Nanobody design against a VOC family protein

A lone tryptophan sits in a loop of the target, a VOC family protein from Actinomycetota, shown here as a sequence that may be just one domain. Nearby loops are rich in proline and glycine. All structures and binding effects below come from computation, with nothing measured.

Target sequence: MAVRRIMPYHESLDFEATRTFYTRVLGLEEASFGGGYIGFGSGQAQVVFAPPGVEPVLPDMGVDVDSREAVDAAHSEAVRAGHEVIYGPVDEPWGVRRFFVRDPHGVVISVLAHD

Starting nanobody: QVQLAESGGGLVQPGGSLRLSCSASGGDSIFYANGWYRQAPGKQRELVASISKAYGGYTNYADSVKGRFTISRDNVEKRVYLEMNNLKPEDTAVYYCNAVTSMDMYWGQGTQVTVSS

Modelled complex:
Amino acid sequence: MAVRRIMPYHESLDFEATRTFYTRVLGLEEASFGGGYIGFGSGQAQVVFAPPGVEPVLPDMGVDVDSREAVDAAHSEAVRAGHEVIYGPVDEPWGVRRFFVRDPHGVVISVLAHD
Amino acid sequence: QVQLAESGGGLVQPGGSLRLSCSASGGDSIFYANGWYRQAPGKQRELVASISKAYGGYTNYADSVKGRFTISRDNVEKRVYLEMNNLKPEDTAVYYCNAVTSMDMYWGQGTQVTVSS
């Protein structure tokens, strides 16, 4: 399994204000993330924003891995080690496979791969 | 460009019912999420209900409306509904519909709901 990137997640009620800050102040490029999220990045660095209420539990961060099989392997290890799996693994209609897991510090992680 | 328009607001007695409708026009956008928000005078806008593609299409409700309100979506007609039952004076607010696409968030102009005896 190779991790492509780690992305902090946040909520936004105002995508235009978010876009203006991240593109003008930080000089990041906007990218579509899918699933109603918008993203801003440079190279492998990315931050992601979602509207409120899109997820029953919004992850604190996403871990983008290199394959759907890597998502399933991480899920199997999480179950074997007794970690709380909150959601998935599932194939989402916008072309990612993902599951949510809580780490020992209470951090919610979306482990995902793109098609 | 997507334009959202709410309808169905009005004056109703406590215990009454209303059905809000939100229509979308313009563009050929896929909606990843839709929501209903409300704002009472002097208060912040708050989420009332949402429906999204996550979790195979799930709905979420504010605790204060759970069991009384139902959100639904017609993807063919690009309409979002909020059925509001057993209305209370504290439900009085301007209700806004919301739609989220791949890169944009859209808001309607709002519709007033007033619950008064």
């Amino acid at each position: 399994m190779a991790v492509r990137r780690i992305m902090p997640y946040h909520e936004s009620l105002d995508f235009e204000a978010t876009r203006t800050f991240y593109t003008r102040v930080l000089g990041l490029e906007e990218a579509s993330f899918g699933g109603g999220y918008i993203g801003f990045g440079s190279g492998q660095a990315q931050v992601v924003f979602a509207p409120p209420g899109v997820e029953p539990v919004l992850p604190d961060m996403g871990v983008d891995v290199d394959s759907r099989e890597a998502v399933d392997a991480a899920h199997s290890e999480a179950v074997r080690a007794g970690h709380e799996v909150i959601y998935g693994p599932v194939d989402e209609p916008w072309g990612v496979r993902r599951f949510f897991v809580r780490d020992p510090h209470g951090v919610v992680i979306s482990v995902l791969a793109h098609d | 460009q997507v334009q959202l328009a709410e309808s169905g607001g009005g004056l109703v007695q406590p215990g009454g019912s209303l059905r809000l409708s939100c229509s979308a026009s313009g563009g050929d956008s896929i909606f990843y999420a839709n929501g209903w928000y409300r704002q009472a005078p002097g208060k912040q806008r708050e989420l009332v209900a949402s429906i999204s593609k996550a979790y195979g299409g799930y709905t979420n409700y504010a605790d204060s409306v759970k069991g009384r309100f139902t959100i639904s979506r017609d993807n063919v007609e690009k309409r979002v509904y909020l059925e509001m039952n057993n209305l209370k004076p504290e439900d009085t607010a301007v209700y806004y519909c919301n739609a989220v696409t791949s890169m944009d968030m859209y808001w309607g102009q709002g519709t007033q709901v007033t619950v008064s005896s």

Numbering runs sequentially along each chain, with no antibody scheme. Each step applies swaps to the incumbent, the best design so far. The first incumbent is the starting nanobody, which the model cannot place reliably on the target.

Step 1. The binder's Tyr55 goes to Arg and Gly56 to Ser in CDR2, with Asp104 to Met in CDR3. Predicted binding is reduced. Neither design has a trustworthy pose, so contacts cannot explain the drop, and the swaps are discarded.

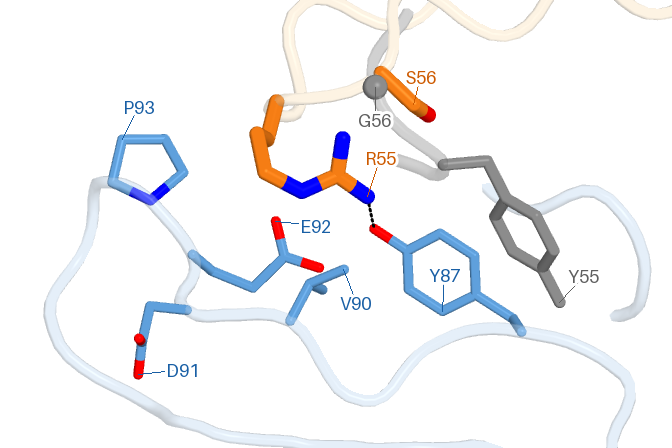
Tyr55 to Arg and Gly56 to Ser near target Tyr87 and Glu92, with the old binder overlaid on the new pose (old side chains gray, new orange, target residues blue). Throughout, dashed lines are the polar contacts of just the one model drawn; only those that persist from model to model count as bonds in the text.

Step 2. Binder Tyr58 to Phe, in CDR2, leaves predicted binding unchanged. The ring, now without its hydroxyl, is modelled against the target's Pro56 and Tyr87, but there is no dependable earlier pose for comparison. Tyr58 stays.

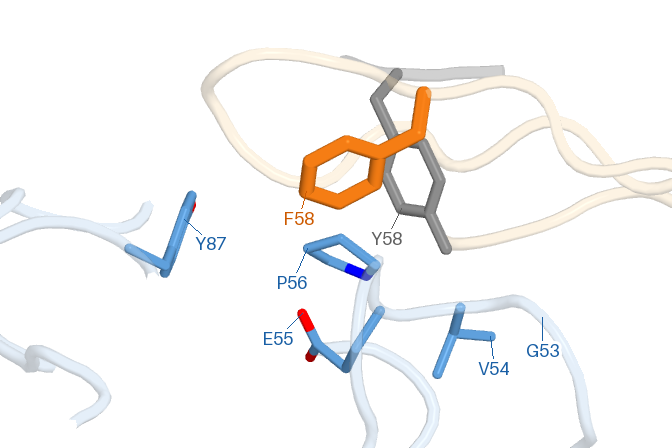
Tyr58 to Phe with target Val54, Glu55, Pro56 and Tyr87.

Step 3. With Tyr55 to Leu, Tyr58 to Lys and, in CDR3, Ser102 to Thr, the binder is predicted to bind worse. Both rings are gone, but placement remains too uncertain to blame either loss. The incumbent stands.

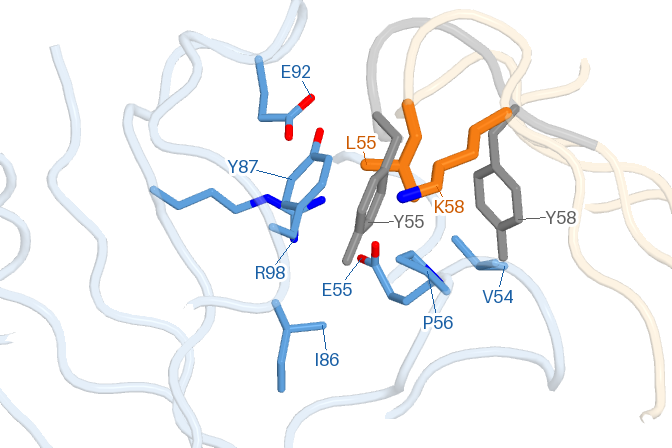
Tyr55 to Leu and Tyr58 to Lys with target Glu55, Pro56 and Tyr87.

Step 4. Binder Ala33 to Glu in CDR1, Tyr58 to Asn and Val100 to Ala in CDR3 are together predicted to be damaging. Again no reliable pose offers a reason, and none is kept.

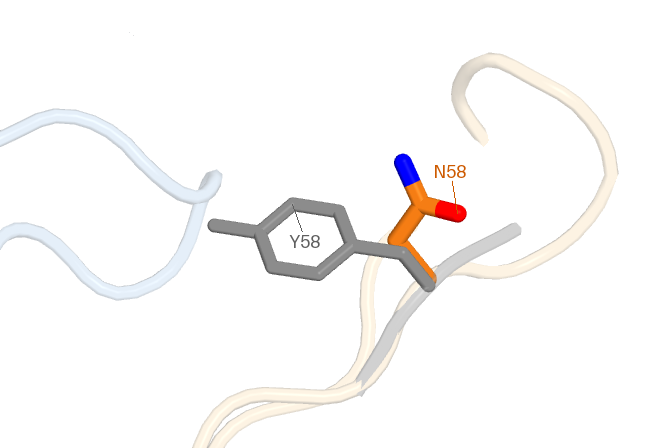
Tyr58 to Asn, with the old binder overlaid on the new pose and no target residue close enough to draw.

Step 5. Binder Gly56 goes to Ser, Val100 to Glu and Ser102 to Gly, and predicted binding is reduced. The pose is still unresolved, so the starting design remains the incumbent.

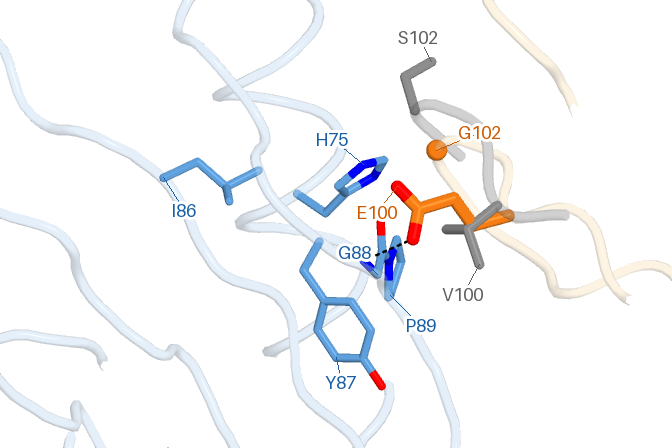
Val100 to Glu and Ser102 to Gly near target His75, Tyr87 and Pro89, with the old binder overlaid on the new pose.

Step 6. Binder Lys53 to Ile, in CDR2, is predicted to be advantageous. A credible pose emerges, with Ile53 against the target's Pro93 and Trp94. These rings probably suit a compact hydrocarbon side chain better than a flexible, charged lysine. This design becomes the incumbent.

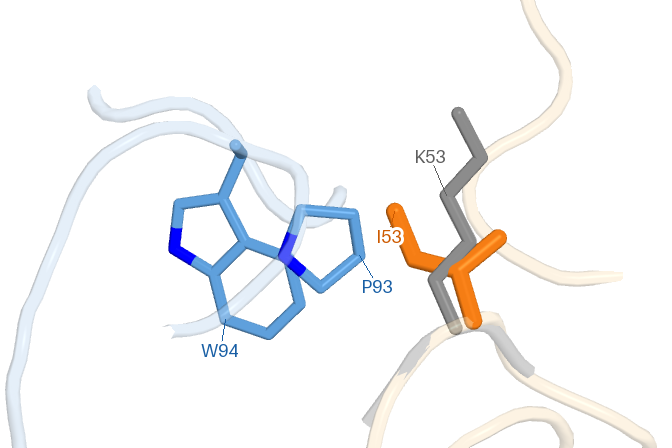
Lys53 to Ile with target Pro93 and Trp94.

Step 7. Binder Ser52 goes to Ala in CDR2, and predicted binding is improved. The residue still touches target Val54 but loses its hydrogen bond to that backbone. Meanwhile binder Tyr55 gains packing and a hydrogen bond with target Glu55, so the benefit may come from the loop resettling. Ala52 is carried forward.

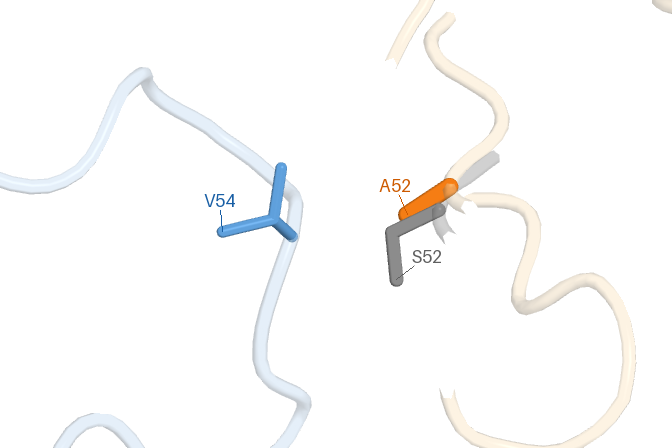
Ser52 to Ala with target Val54.

Step 8. After Tyr55 to Ile, the binder is predicted to bind worse. Tyrosine lay against the target's Glu55, Pro56 and Tyr87 and hydrogen-bonded to Glu55. Isoleucine instead touches Pro93 and bonds to Glu92 through its backbone. A bulky, branched side chain may fit this spot awkwardly. Tyr55 stays.

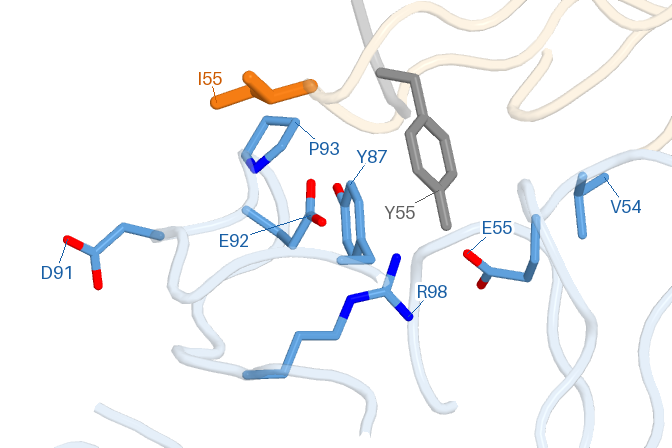
Tyr55 to Ile with target Glu55, Tyr87, Glu92 and Pro93.

Step 9. Binder Tyr32 to Phe in CDR1, Ser50 to Asn and Tyr58 to Gln sharply reduce predicted binding. In the incumbent, Tyr32 covers the target's Gly35, Gly36 and Trp94, Ser50 bonds to the Gly53 backbone, and Tyr58 lies along Val54 to Pro56. The variant has no reliable pose and is dropped, with no single swap identifiable as the cause.

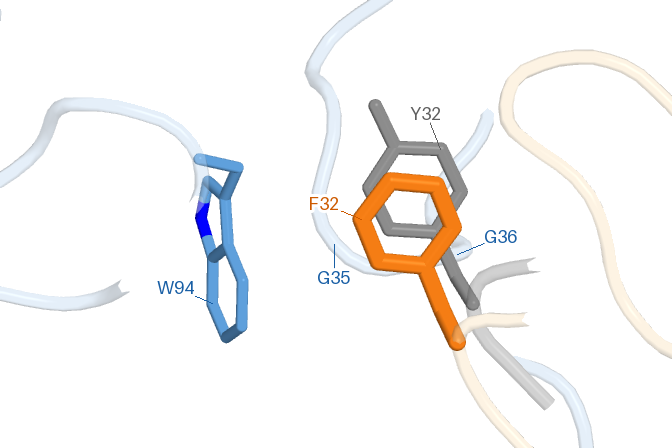
Tyr32 to Phe with target Gly35, Gly36 and Trp94.

Step 10. Binder Ala33 to Tyr, with Asp104 to Asn, improves predicted binding. Alanine only grazed target Val54, whereas tyrosine packs against Pro51, Pro52 and Val54 and bonds to the Pro52 backbone. Asn104 trades a salt bridge with target Arg19 for a hydrogen bond and removes a negative charge near Glu16. Either swap could contribute, and both join the incumbent, although Ser50 loses its bond to target Gly53.

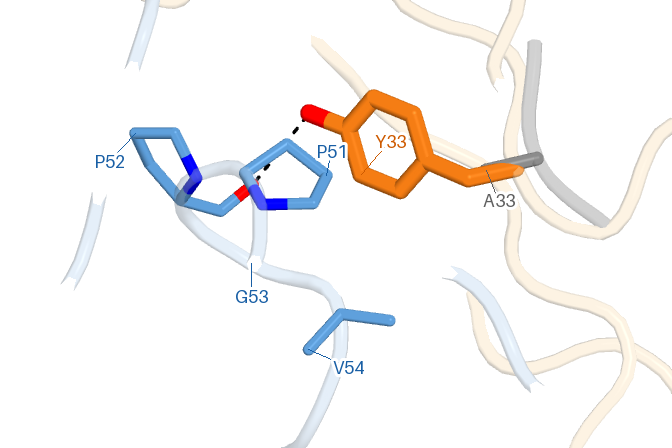
Ala33 to Tyr with target Pro51, Pro52 and Val54.

Step 11. Binder Met103 to Gly, in CDR3, is predicted to be tolerated. Packing against the target's Glu30 and Ser32 disappears, while the backbone hydrogen bond to Arg19 survives. The side chain apparently adds little on this polar patch. With no gain, Met103 stays.

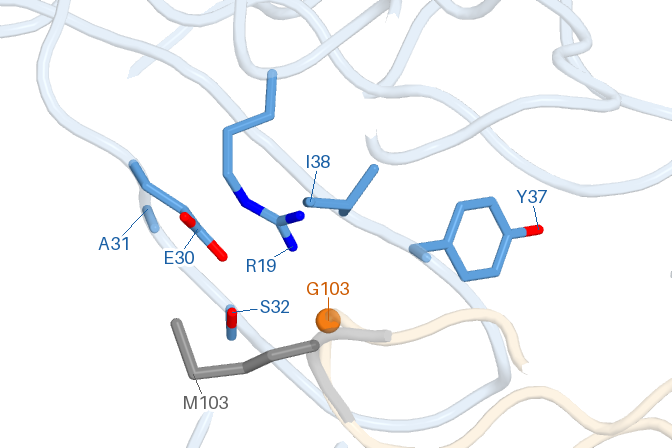
Met103 to Gly with target Arg19, Glu30 and Ser32.

Step 12. Binder Tyr55 goes to Gly, and predicted binding is unchanged. The ring's packing and its bond to target Glu55 give way to backbone hydrogen bonds with Tyr87 and Glu92. Elsewhere Ser50 regains target Gly53, while Tyr32 leaves Trp94 and Asn104 loses Arg19. The exchanges seem to balance, suggesting that isoleucine's problem was more than the missing ring. The incumbent stands.

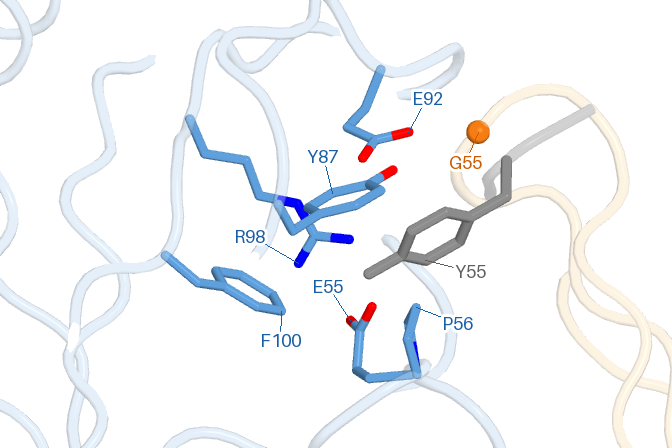
Tyr55 to Gly with target Glu55, Pro56, Tyr87 and Glu92.

Step 13. Binder Tyr58 to Leu makes no real difference to predicted binding. Leucine covers the target's Glu55 and Pro56 as tyrosine did, so nonpolar bulk appears sufficient here. The swap is not adopted.

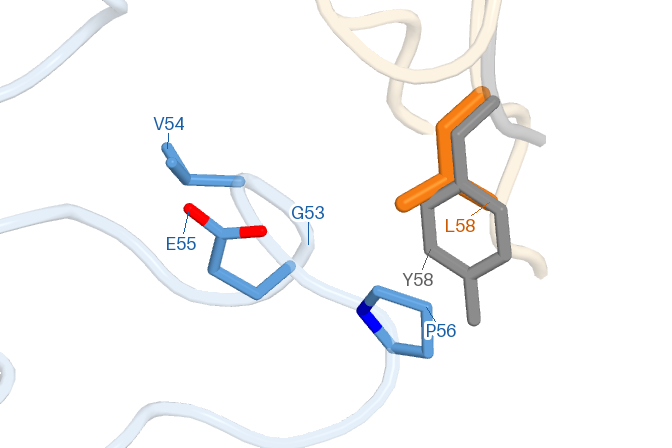
Tyr58 to Leu with target Glu55 and Pro56.

Step 14. Binder Tyr33 to Asp is predicted to be severely damaging. The ring's fit against the target's Pro51, Pro52 and Val54 is lost, along with any dependable pose. Even alanine allowed a pose, so placing a charge against this nonpolar patch is probably an added cost. Tyr33 stays.

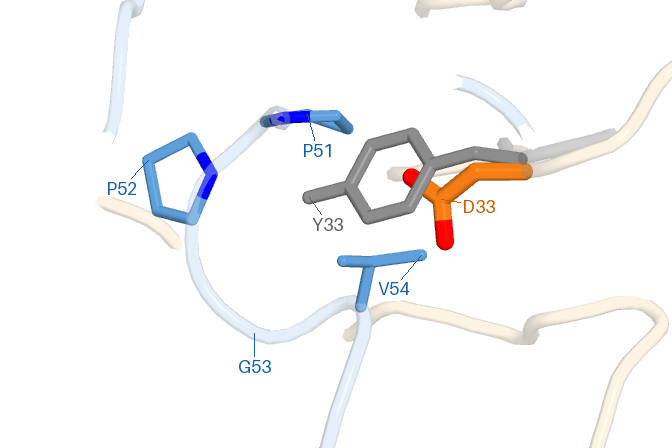
Tyr33 to Asp with target Pro51, Pro52 and Val54.

Step 15. In the binder's CDR2, Ala52 goes to Ser, Ala54 to Thr and Tyr55 to Gly. The design is predicted to bind better. Ser52 recovers its bond to the target's Val54 backbone. Where Ala54 touched target Trp94, Thr54 packs against Tyr87 and bonds to Glu55 and the Val54 backbone. Gly55 bonds to Tyr87 and Glu92, and Ser50 to Gly53, though contacts with Pro93 and Trp94 thin out and Asn104 loses Arg19. Gly55 alone was neutral, so the gain probably involves the other swaps or the combination. All three are kept.

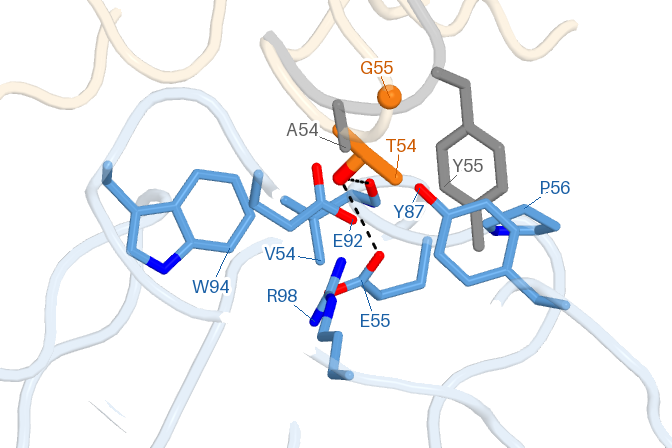
Ala54 to Thr and Tyr55 to Gly with target Val54, Glu55, Tyr87 and Glu92.

Step 16. Binder Tyr33 goes to Arg, Ser50 to Thr and Tyr58 to Asn, and predicted binding is greatly reduced. All three original residues contacted the target's Pro51 to Pro56 loop, and the model can no longer place the binder reliably. A charge at position 33 is a plausible cause, but is not isolated here. The incumbent stands.

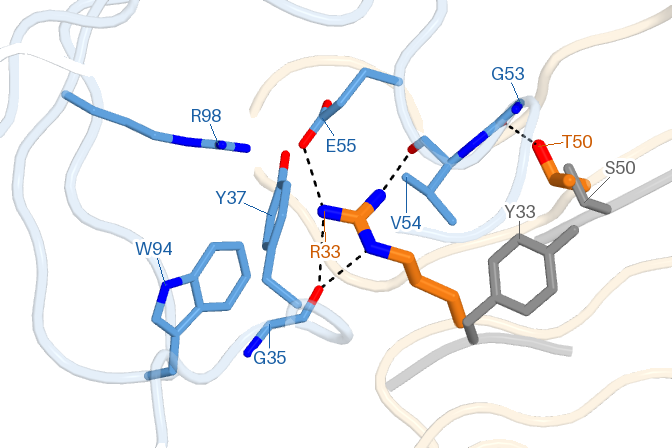
Tyr33 to Arg and Ser50 to Thr with target Gly53, Val54 and Trp94.

Step 17. Binder Thr54 to Val leaves predicted binding unchanged. Valine gives up threonine's hydrogen bonds but packs against the target's Val54, Glu55, Tyr87 and Trp94. The two have similar shapes, so added packing may offset the lost bonds. Thr54 stays.

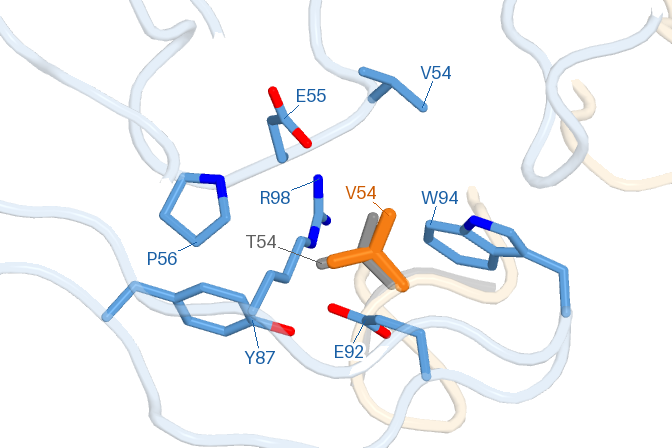
Thr54 to Val with target Val54, Glu55, Tyr87 and Trp94.

The best design is that of step 15, which has a confidently modelled interface and is predicted to bind far better than the start. It carries Tyr33, Ile53, Thr54, Gly55 and Asn104, with position 52 back at its original serine.

Final nanobody: QVQLAESGGGLVQPGGSLRLSCSASGGDSIFYYNGWYRQAPGKQRELVASISITGGGYTNYADSVKGRFTISRDNVEKRVYLEMNNLKPEDTAVYYCNAVTSMNMYWGQGTQVTVSS

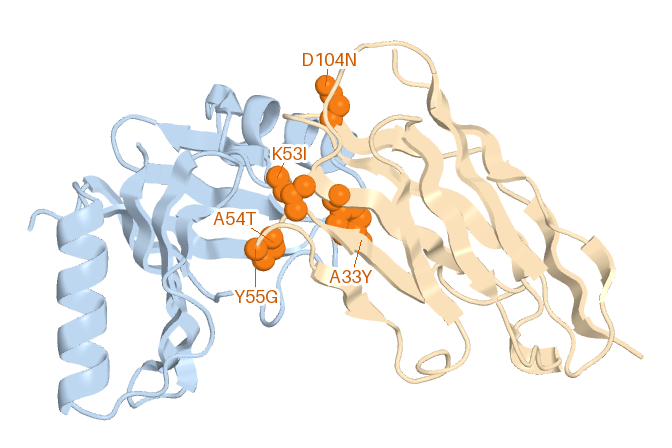
The whole final complex, with the target pale blue, the binder pale orange and side chains that differ from the start as orange spheres.

The predictions favor a binder that grips the target's Pro51 to Pro56 loop while reaching Trp94. The clearest preferences are a hydrophobic residue at binder position 53, against Trp94, and tyrosine at 33, against the prolines and Val54. Serines at binder positions 50 and 52 bond to the loop's backbone, though alanine at 52 was preferred in an earlier setting. Position 54 takes a small branched residue, Thr or Val. Position 55 accepts tyrosine or a glycine whose backbone meets target Tyr87 and Glu92, and 58 accepts a ring or leucine.

Around this core, binder Tyr32 covers the target's Gly34 to Gly36, while Val100, Met105 and Trp107 share a nonpolar patch formed by target Leu13, Phe15 and Pro51. None of these was varied alone. Binder position 103 reaches target Arg19 through its backbone and seems to need no side chain.

The predictions argue against aspartate, and possibly any charge, at binder position 33, lysine at 53 and isoleucine at 55. Polar replacements at 58 and swaps at 50 appear only in combinations predicted to bind worse, so they call for caution, although their individual effects are unknown.